# Side-chain replacements in a nanobody directed at a DUF4031 protein

A glutamate in a surface loop of the target lies at the centre of this site, where the starting nanobody surrounds it with small side chains and hydrogen-bond donors. The target is a DUF4031 domain-containing protein from Actinomycetes, and the sequence shown may be one domain of it.

Target sequence: MTLYIDPPNWPGHGRMWSHLVSDVSFEELHAGAAAIGCPPRAFDGDHYDIPAERYADAVAAGAVEVGSKELVQRLTAAGLRRPKGRPRA

Starting nanobody: QVQLVESGGGLVQAGGSLRLSCVVSGSNFDEDANGWYRQAPGKQRELVAAISPGGVPYYVDSVKGRFTISKDNAKKTVYLQMNSLKPEDTADYFCNLVPNDNYYDEVWGQGTQVTVSS

All structures and outcomes here come from computation, and none has been measured in an assay. Each mutant is made from, and compared with, the best design so far, called the template. Residues are numbered sequentially along each chain, without an antibody numbering scheme.

## 1. Aspartate 101 to glutamine

Binder Asp101, in CDR3, only grazes target Pro39 and Arg41. The binder bearing glutamine here is predicted to perform like the template, which is retained. Gln101 is just as distant from both residues, suggesting that the charge at this peripheral position contributes little.

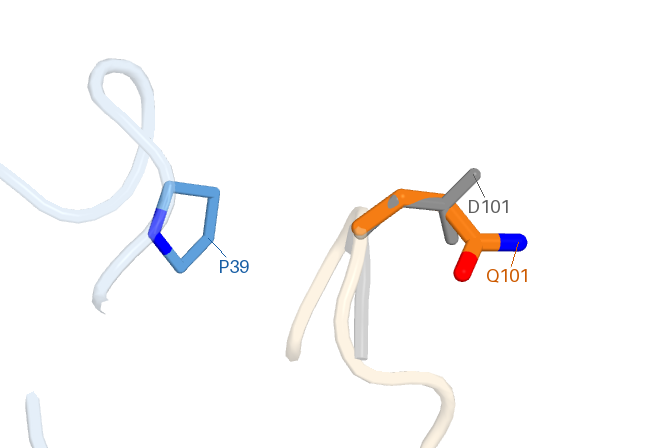
Aspartate 101 to glutamine near target Pro39, with the old side chain in gray, the new one in orange and the target in blue. Each close-up shows one of several predicted models, with close polar atoms joined by dashes; the text counts only contacts that most of the models share.

## 2. Tyrosine 103 to tryptophan

Binder Tyr103, in CDR3, makes a backbone hydrogen bond to target Arg15 and rests against Trp17, Cys38, Pro39, Ala42, Pro51 and Arg54. Introducing tryptophan improves predicted binding, and this mutant becomes the template.

Trp103 keeps the backbone bond and gives up target Trp17 and Ala42 while reaching Ile36 and Gly37. The larger indole probably covers this mostly nonpolar patch more fully. Elsewhere, binder Asn102 gains a hydrogen bond to target Arg41, and binder Ser52 loses its bond to target Asp57.

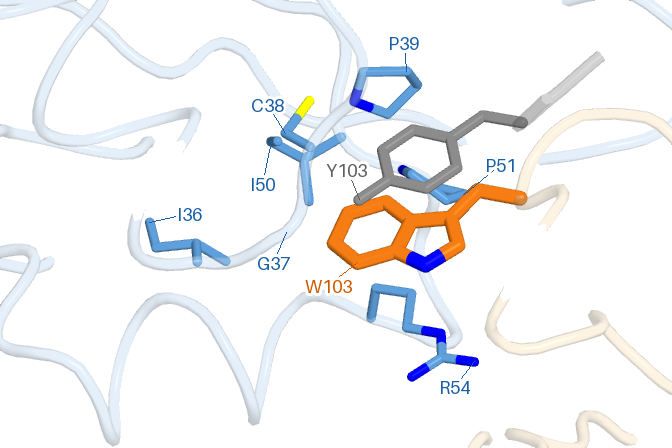
Tyrosine 103 to tryptophan, with target Ile36, Gly37, Cys38, Pro39, Ile50, Pro51 and Arg54.

## 3. Asparagine 34 to aspartate, glycine 35 to glutamate and tyrosine 104 to glutamate

Binder Asn34 and Gly35, in CDR1, lie at the fringe of target Glu53. Binder Tyr104, in CDR3, contacts target Trp17, Pro39, Arg41, Ala42 and Pro51 and hydrogen bonds to the backbone of Asp49. The triple mutant's predicted affinity sinks far below that of the template, and it is set aside.

No reliable bound arrangement emerges. New acids near target Glu53 may be repelled, and removing the ring at binder position 104 may sacrifice packing, but these effects cannot be separated.

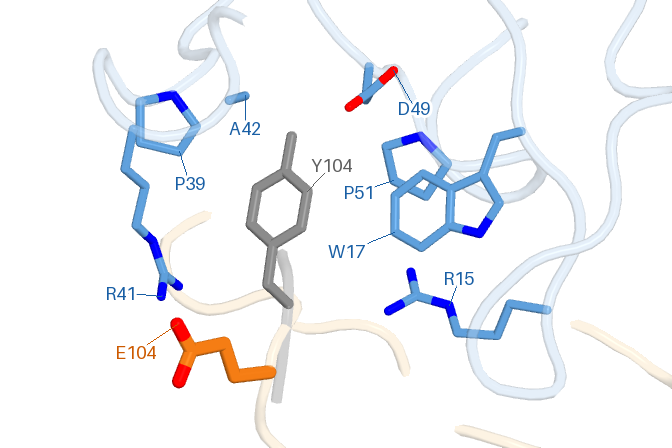
Tyrosine 104 to glutamate, laid onto the earlier design's pose near target Arg15, Trp17, Pro39, Arg41 and Asp49.

## 4. Tyrosine 104 to tryptophan

This replacement affects only binder Tyr104, which lies against the target surface around Trp17 and bonds to the Asp49 backbone. Per the model, tryptophan probably leaves affinity about the same, so the template stands.

Trp104 still meets target Trp17, Pro39, Arg41 and Ala42, but loses Pro51 and the Asp49 bond. Binder Asn102 also loses its bond to target Arg41. The larger ring may roughly compensate for these losses.

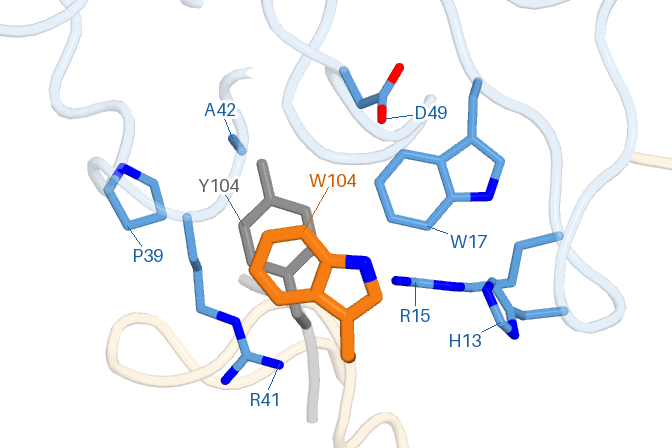
Tyrosine 104 to tryptophan, with target His13, Arg15, Trp17, Pro39, Arg41, Ala42 and Asp49.

## 5. Glutamate 31 to threonine

Binder Glu31, in CDR1, hydrogen bonds to target Arg54 through its backbone. When threonine is introduced, the modelled complex is essentially no different in strength, and the template is kept. Thr31 makes the same bond, as expected for an interaction that does not use the side chain.

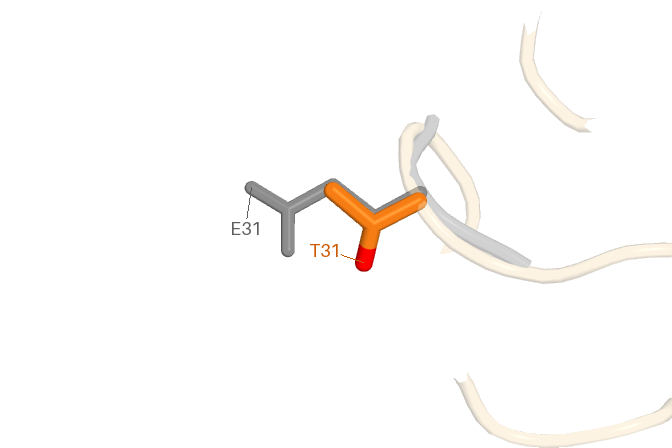
Glutamate 31 to threonine, with no target residue close enough to be drawn.

## 6. Glycine 54 to serine, asparagine 100 to proline and tyrosine 104 to tryptophan

Binder Gly54, in CDR2, has no persistent target contact. In CDR3, Asn100 hydrogen bonds to target Arg54, and Tyr104 sits against target Trp17 and its neighbours while bonding to the Asp49 backbone. The binder bearing all three replacements is predicted to outperform the template and takes its place.

Ser54 donates a hydrogen bond to target Asp57, and binder Ser52 regains its own bond to that residue. Pro100 makes only glancing contact with target Arg54 but may stiffen CDR3. Trp104 now lies against target His13 and bonds to it through the backbone, while retaining Trp17, Arg41 and Ala42. Tryptophan alone was neutral in mutant 4, so the gain seems to need at least one of the other replacements.

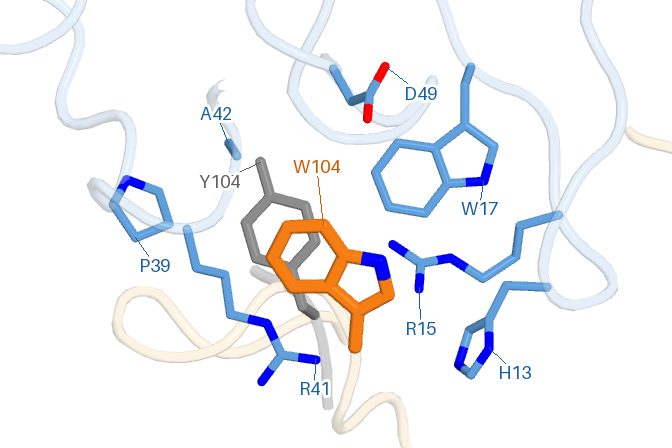
Tyrosine 104 to tryptophan in the triple mutant, with target His13, Arg15, Trp17, Pro39, Arg41, Ala42 and Asp49.

## 7. Serine 54 to aspartate

Binder Ser54 hydrogen bonds to target Asp57. Aspartate at this position severely impairs predicted binding and is not carried forward. The model cannot place the mutant on the target with confidence. A likely cause is that a hydrogen-bond donor gives way to a carboxylate facing another carboxylate.

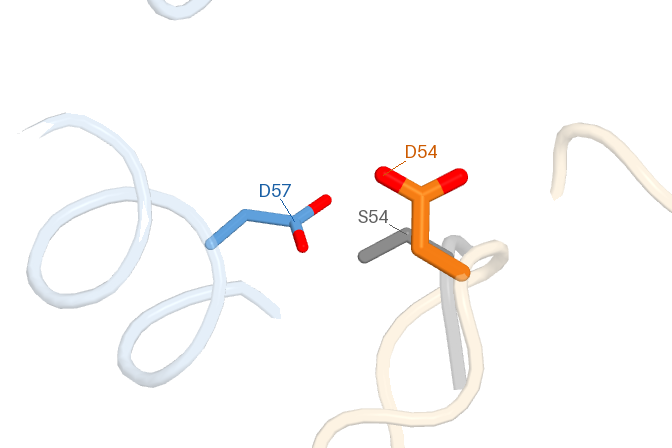
Serine 54 to aspartate, laid onto the earlier design's pose beside target Asp57.

## 8. Asparagine 96 to tryptophan

Binder Asn96, at the base of CDR3, touches target Glu53 and hydrogen bonds to it. The tryptophan mutant's predicted affinity falls far below that of the template, which remains in place.

Trp96 contacts target Gly14, Arg15 and Glu53, but the bond to Glu53 disappears, as do the bonds from binder Trp104 and Glu106 to target His13. The bulky ring probably removes a polar partner from the enclosed glutamate and displaces the rest of the loop.

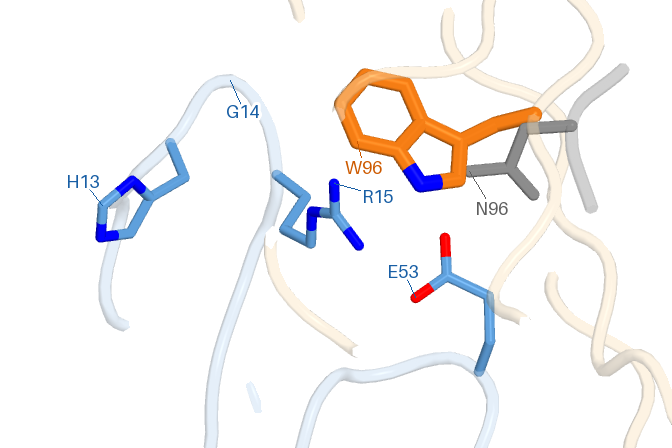
Asparagine 96 to tryptophan, with target His13, Gly14, Arg15 and Glu53.

## 9. Serine 54 to glutamine, tyrosine 58 to phenylalanine and tryptophan 104 to tyrosine

In CDR2, binder Ser54 bonds to target Asp57, and Tyr58 rests on target Pro8 and Tyr55. Binder Trp104 engages target His13, Trp17, Arg41 and Ala42. Per the model, the three replacements together lower affinity, and the template is unchanged.

Phe58 preserves the tyrosine's contacts, whereas Gln54 hardly reaches target Asp57 and Tyr104 retains only target Trp17. The losses at positions 54 and 104 are the more plausible causes, although this mutant isolates neither.

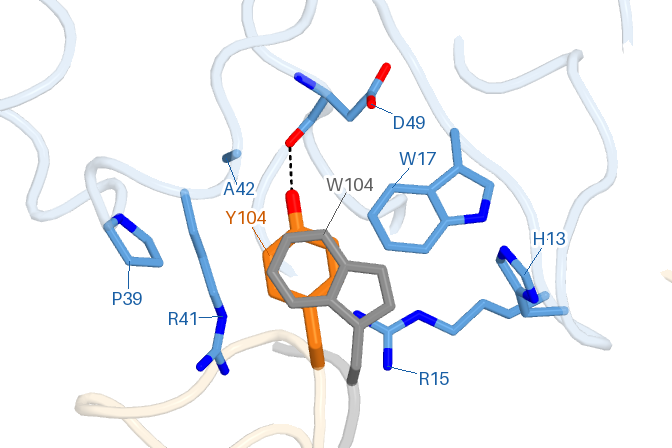
Tryptophan 104 to tyrosine in the triple mutant, with target His13, Arg15, Trp17, Pro39, Arg41, Ala42 and Asp49.

## 10. Serine 52 to arginine

Binder Ser52, in CDR2, sits against target Asp57 and hydrogen bonds to it. When arginine is introduced, the predicted complex is much weaker, and the mutant is dropped. No dependable binding pose is found. Although a positive charge might complement the aspartate, the space is probably too tight for so long a side chain.

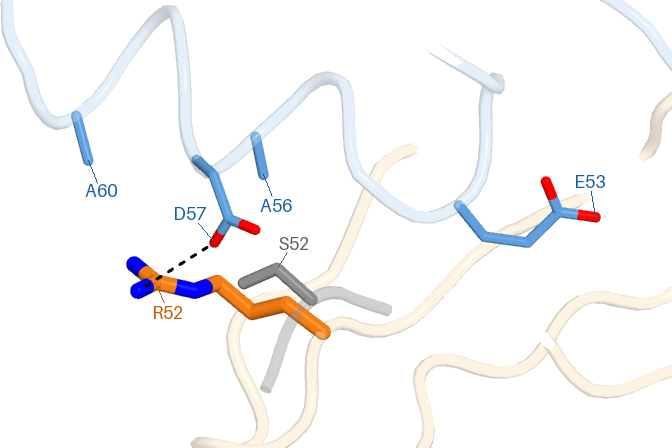
Serine 52 to arginine, with target Glu53, Ala56, Asp57 and Ala60.

## 11. Tryptophan 104 to tyrosine

Binder Trp104, which bonds to target His13 and contacts Trp17, Arg41 and Ala42, is here the only residue replaced. The binder bearing tyrosine is predicted to underperform the template, so tryptophan stays.

Tyr104 returns to target Pro39 and the Asp49 backbone but loses His13, and binder Ser54 loses its bond to target Asp57. Tryptophan therefore contributes in this background, although the two rings were equivalent in mutant 4. Its advantage may depend on a loop position that brings target His13 within reach.

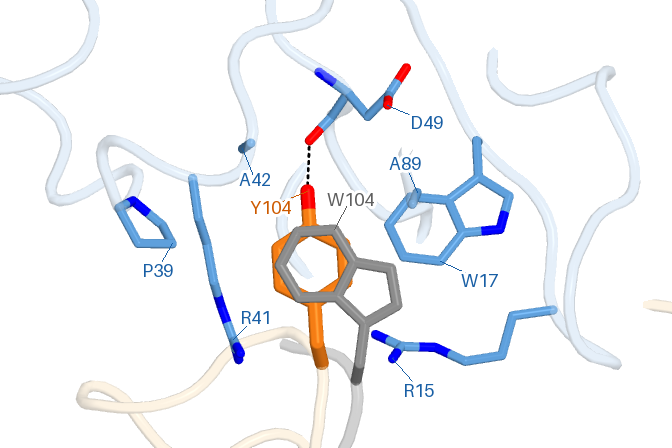
Tryptophan 104 to tyrosine, with target Arg15, Trp17, Pro39, Arg41, Ala42, Asp49 and Ala89.

## 12. Serine 52 to alanine

Binder Ser52 meets target Asp57 through both close contact and a hydrogen bond. Introducing alanine improves predicted binding, and this mutant becomes the template.

Ala52 stays against Asp57 without the bond, and no new contact explains the gain. A methyl group may fit the narrow space at a lower cost in desolvation, while binder Ser54 continues to supply a donor to the aspartate.

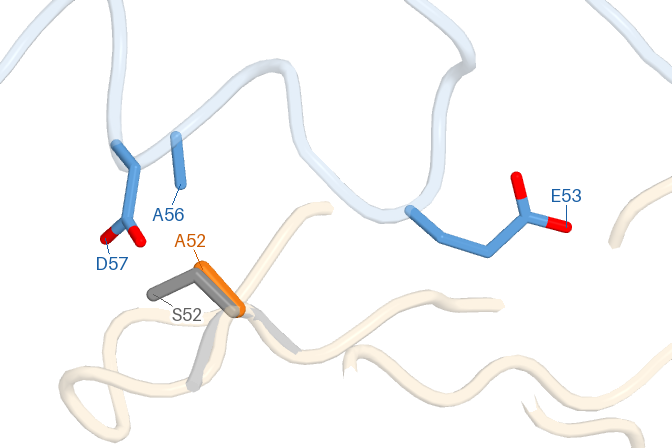
Serine 52 to alanine, with target Glu53, Ala56 and Asp57.

## 13. Tryptophan 103 to tyrosine

Binder Trp103 bonds to target Arg15 through its backbone and covers Gly37, Cys38, Pro39, Ala42, Ile50, Pro51 and Arg54. The tyrosine mutant's predicted affinity drops below that of the template, so tryptophan is retained.

Tyr103 keeps the backbone bond and picks up target Trp17, but loses Gly37, Cys38 and Ile50. Together with mutant 2, this suggests that the indole's longer reach toward Gly37 is useful.

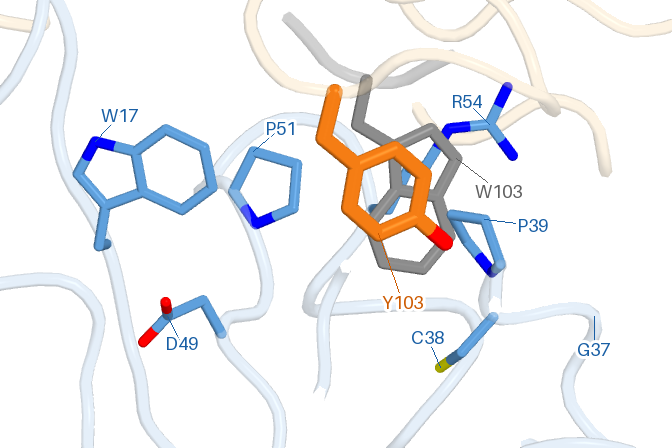
Tryptophan 103 to tyrosine, with target Trp17, Gly37, Cys38, Pro39, Asp49, Pro51 and Arg54.

## 14. Alanine 33 to leucine

Binder Ala33, in CDR1, lies against target Glu53 and Arg54. Per the model, leucine sharply lowers affinity, and the template stands.

Leu33 touches the same residues, but binder Glu31 and Val98 both lose their backbone bonds to target Arg54, and binder Asn96 loses its close fit against target Glu53. The extra bulk probably wedges the surfaces apart.

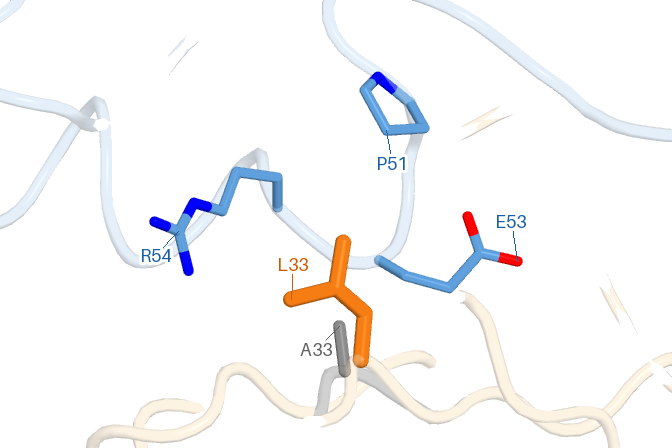
Alanine 33 to leucine, with target Pro51, Glu53 and Arg54.

## 15. Alanine 52 to lysine

Binder Ala52 rests against target Asp57. When lysine is introduced, the predicted complex is much weaker, so alanine is kept. As with arginine, the model settles on no trustworthy pose. Both results suggest that lack of room outweighs any attraction to the nearby target acids.

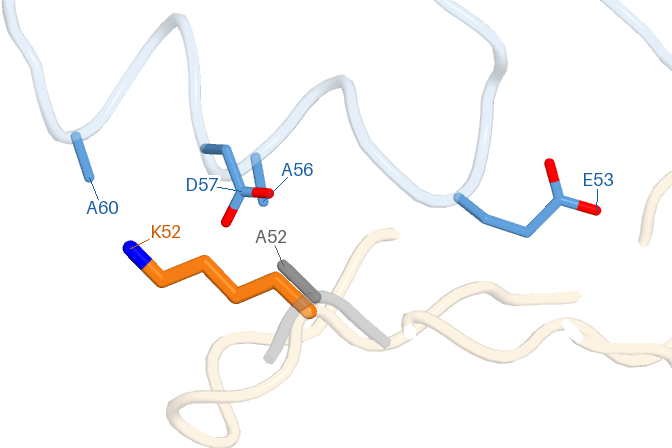
Alanine 52 to lysine, with target Glu53, Ala56, Asp57 and Ala60.

## 16. Valine 56 to isoleucine

Binder Val56, in CDR2, contacts Ala56 on a helix of the target. The binder bearing isoleucine is predicted to outperform the template and replaces it. Ile56 has the same partner, so the contacts alone do not account for the gain. Its additional carbon may bury slightly more of the nonpolar helix face.

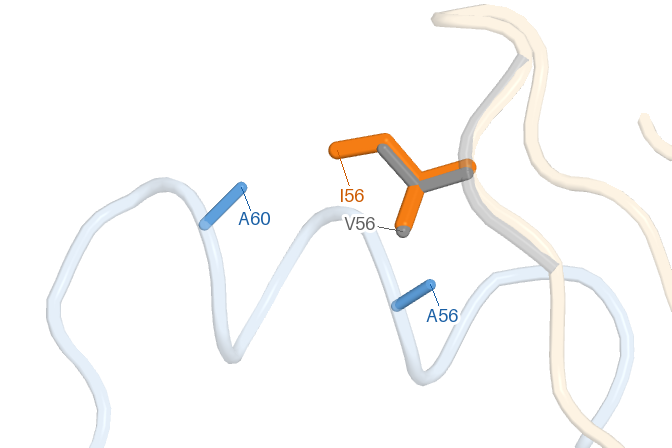
Valine 56 to isoleucine, with target Ala56 and Ala60.

## 17. Glutamate 31 to methionine

Binder Glu31 still reaches target Arg54 only through a backbone hydrogen bond. Introducing methionine has no appreciable effect on predicted binding, and the template is retained. Met31 preserves the bond. With acidic, polar and nonpolar residues all performing alike, this side chain appears to matter little.

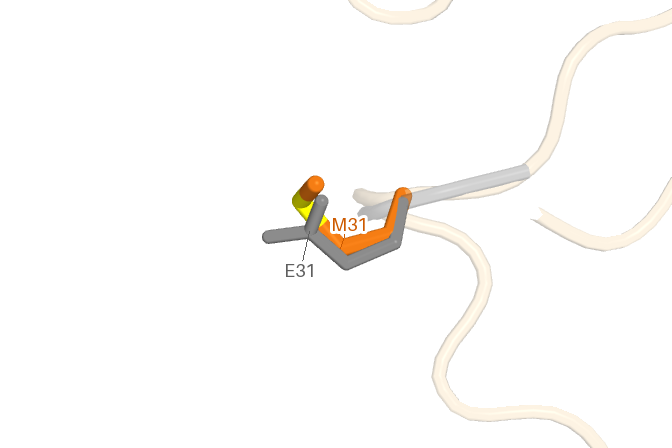
Glutamate 31 to methionine, with no target residue near enough to be drawn.

## 18. Alanine 33 to tyrosine

Binder Ala33 fits against target Glu53 and Arg54. The tyrosine mutant's predicted affinity sinks far below that of the template, so alanine remains.

Tyr33 extends to target Asp57 and hydrogen bonds to it, and binder Pro100 gains a backbone bond to target Arg54. However, binder Ser54 loses its bond to Asp57, and binder Glu31 loses its bond to Arg54. As with leucine, a larger residue seems to disturb a close fit, and the new bonds do not make up for it.

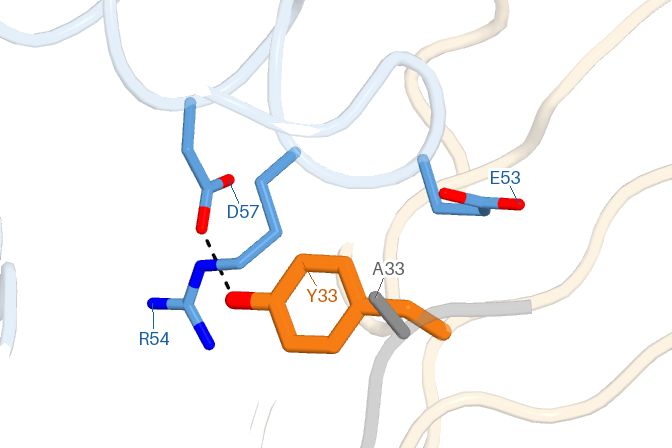
Alanine 33 to tyrosine, with target Glu53, Arg54 and Asp57.

## 19. Tryptophan 104 to histidine

Binder Trp104 spans target His13, Trp17, Arg41 and Ala42, with a backbone bond to His13. Per the model, histidine greatly lowers affinity, and the template is kept.

His104 holds only target Trp17. Binder Glu106 also loses its bond to target His13, and binder Trp103 loses contact with target Ala42. The imidazole is probably too small and polar to cover a surface that tyrosine, and more so tryptophan, can fill.

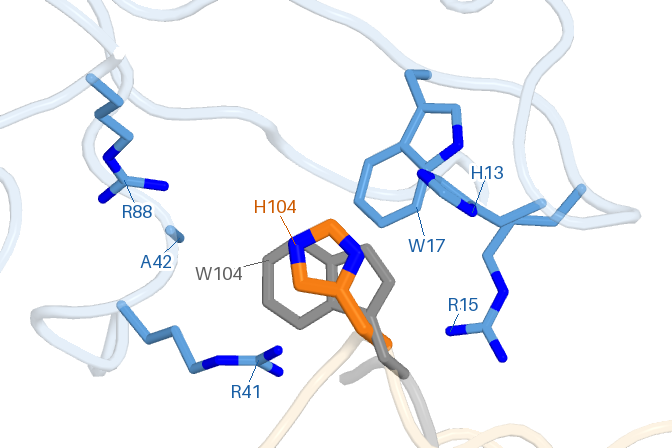
Tryptophan 104 to histidine, with target His13, Arg15, Trp17, Arg41, Ala42 and Arg88.

## Final design

The best design overall is mutant 16. It carries serine 52 to alanine, glycine 54 to serine, valine 56 to isoleucine, asparagine 100 to proline, tyrosine 103 to tryptophan and tyrosine 104 to tryptophan. It is predicted to bind far better than the starting nanobody, and its interface is modelled with confidence.

Final sequence: QVQLVESGGGLVQAGGSLRLSCVVSGSNFDEDANGWYRQAPGKQRELVAAIAPSGIPYYVDSVKGRFTISKDNAKKTVYLQMNSLKPEDTADYFCNLVPPDNWWDEVWGQGTQVTVSS

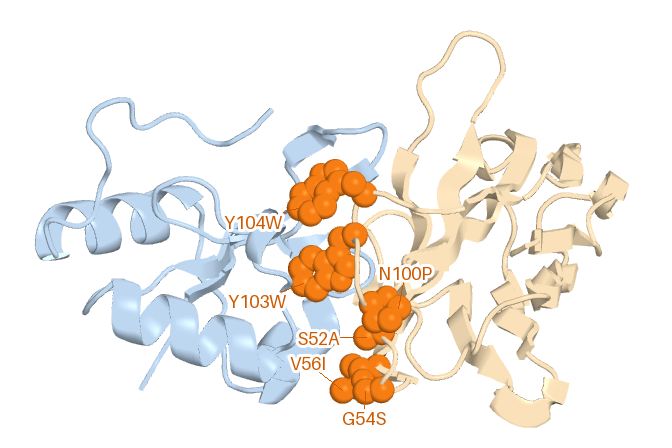
The final complex, with the target in pale blue, the binder in pale orange and the side chains that differ from the start as orange spheres.

## What this target wants from a binder

The predictions favor large aromatic side chains at binder positions 103 and 104. Trp103 covers the target patch around Gly37, Pro39 and Pro51, while Trp104 spans His13, Trp17, Arg41 and Ala42. The preference for tryptophan over tyrosine at 104 appears only once Ser54 and Pro100 are present.

Around target Glu53, Arg54 and Asp57, the predictions favor small residues and well-placed neutral donors. These are alanine at binder positions 33 and 52, Asn96 bonding to Glu53, and Ser54 bonding to Asp57. Binder position 56 prefers isoleucine to valine against the target helix. Binder Tyr37, which bonds to target Glu53, and Glu106, which forms a salt bridge with target Arg15, also support the modelled interface but were never varied. Binder positions 31 and 101 tolerate the replacements tried.

The predictions disfavor bulk at binder positions 33, 52 and 96, even when it offers a complementary charge or a new hydrogen bond. They also disfavor an acid facing target Asp57 and a small polar ring at binder position 104.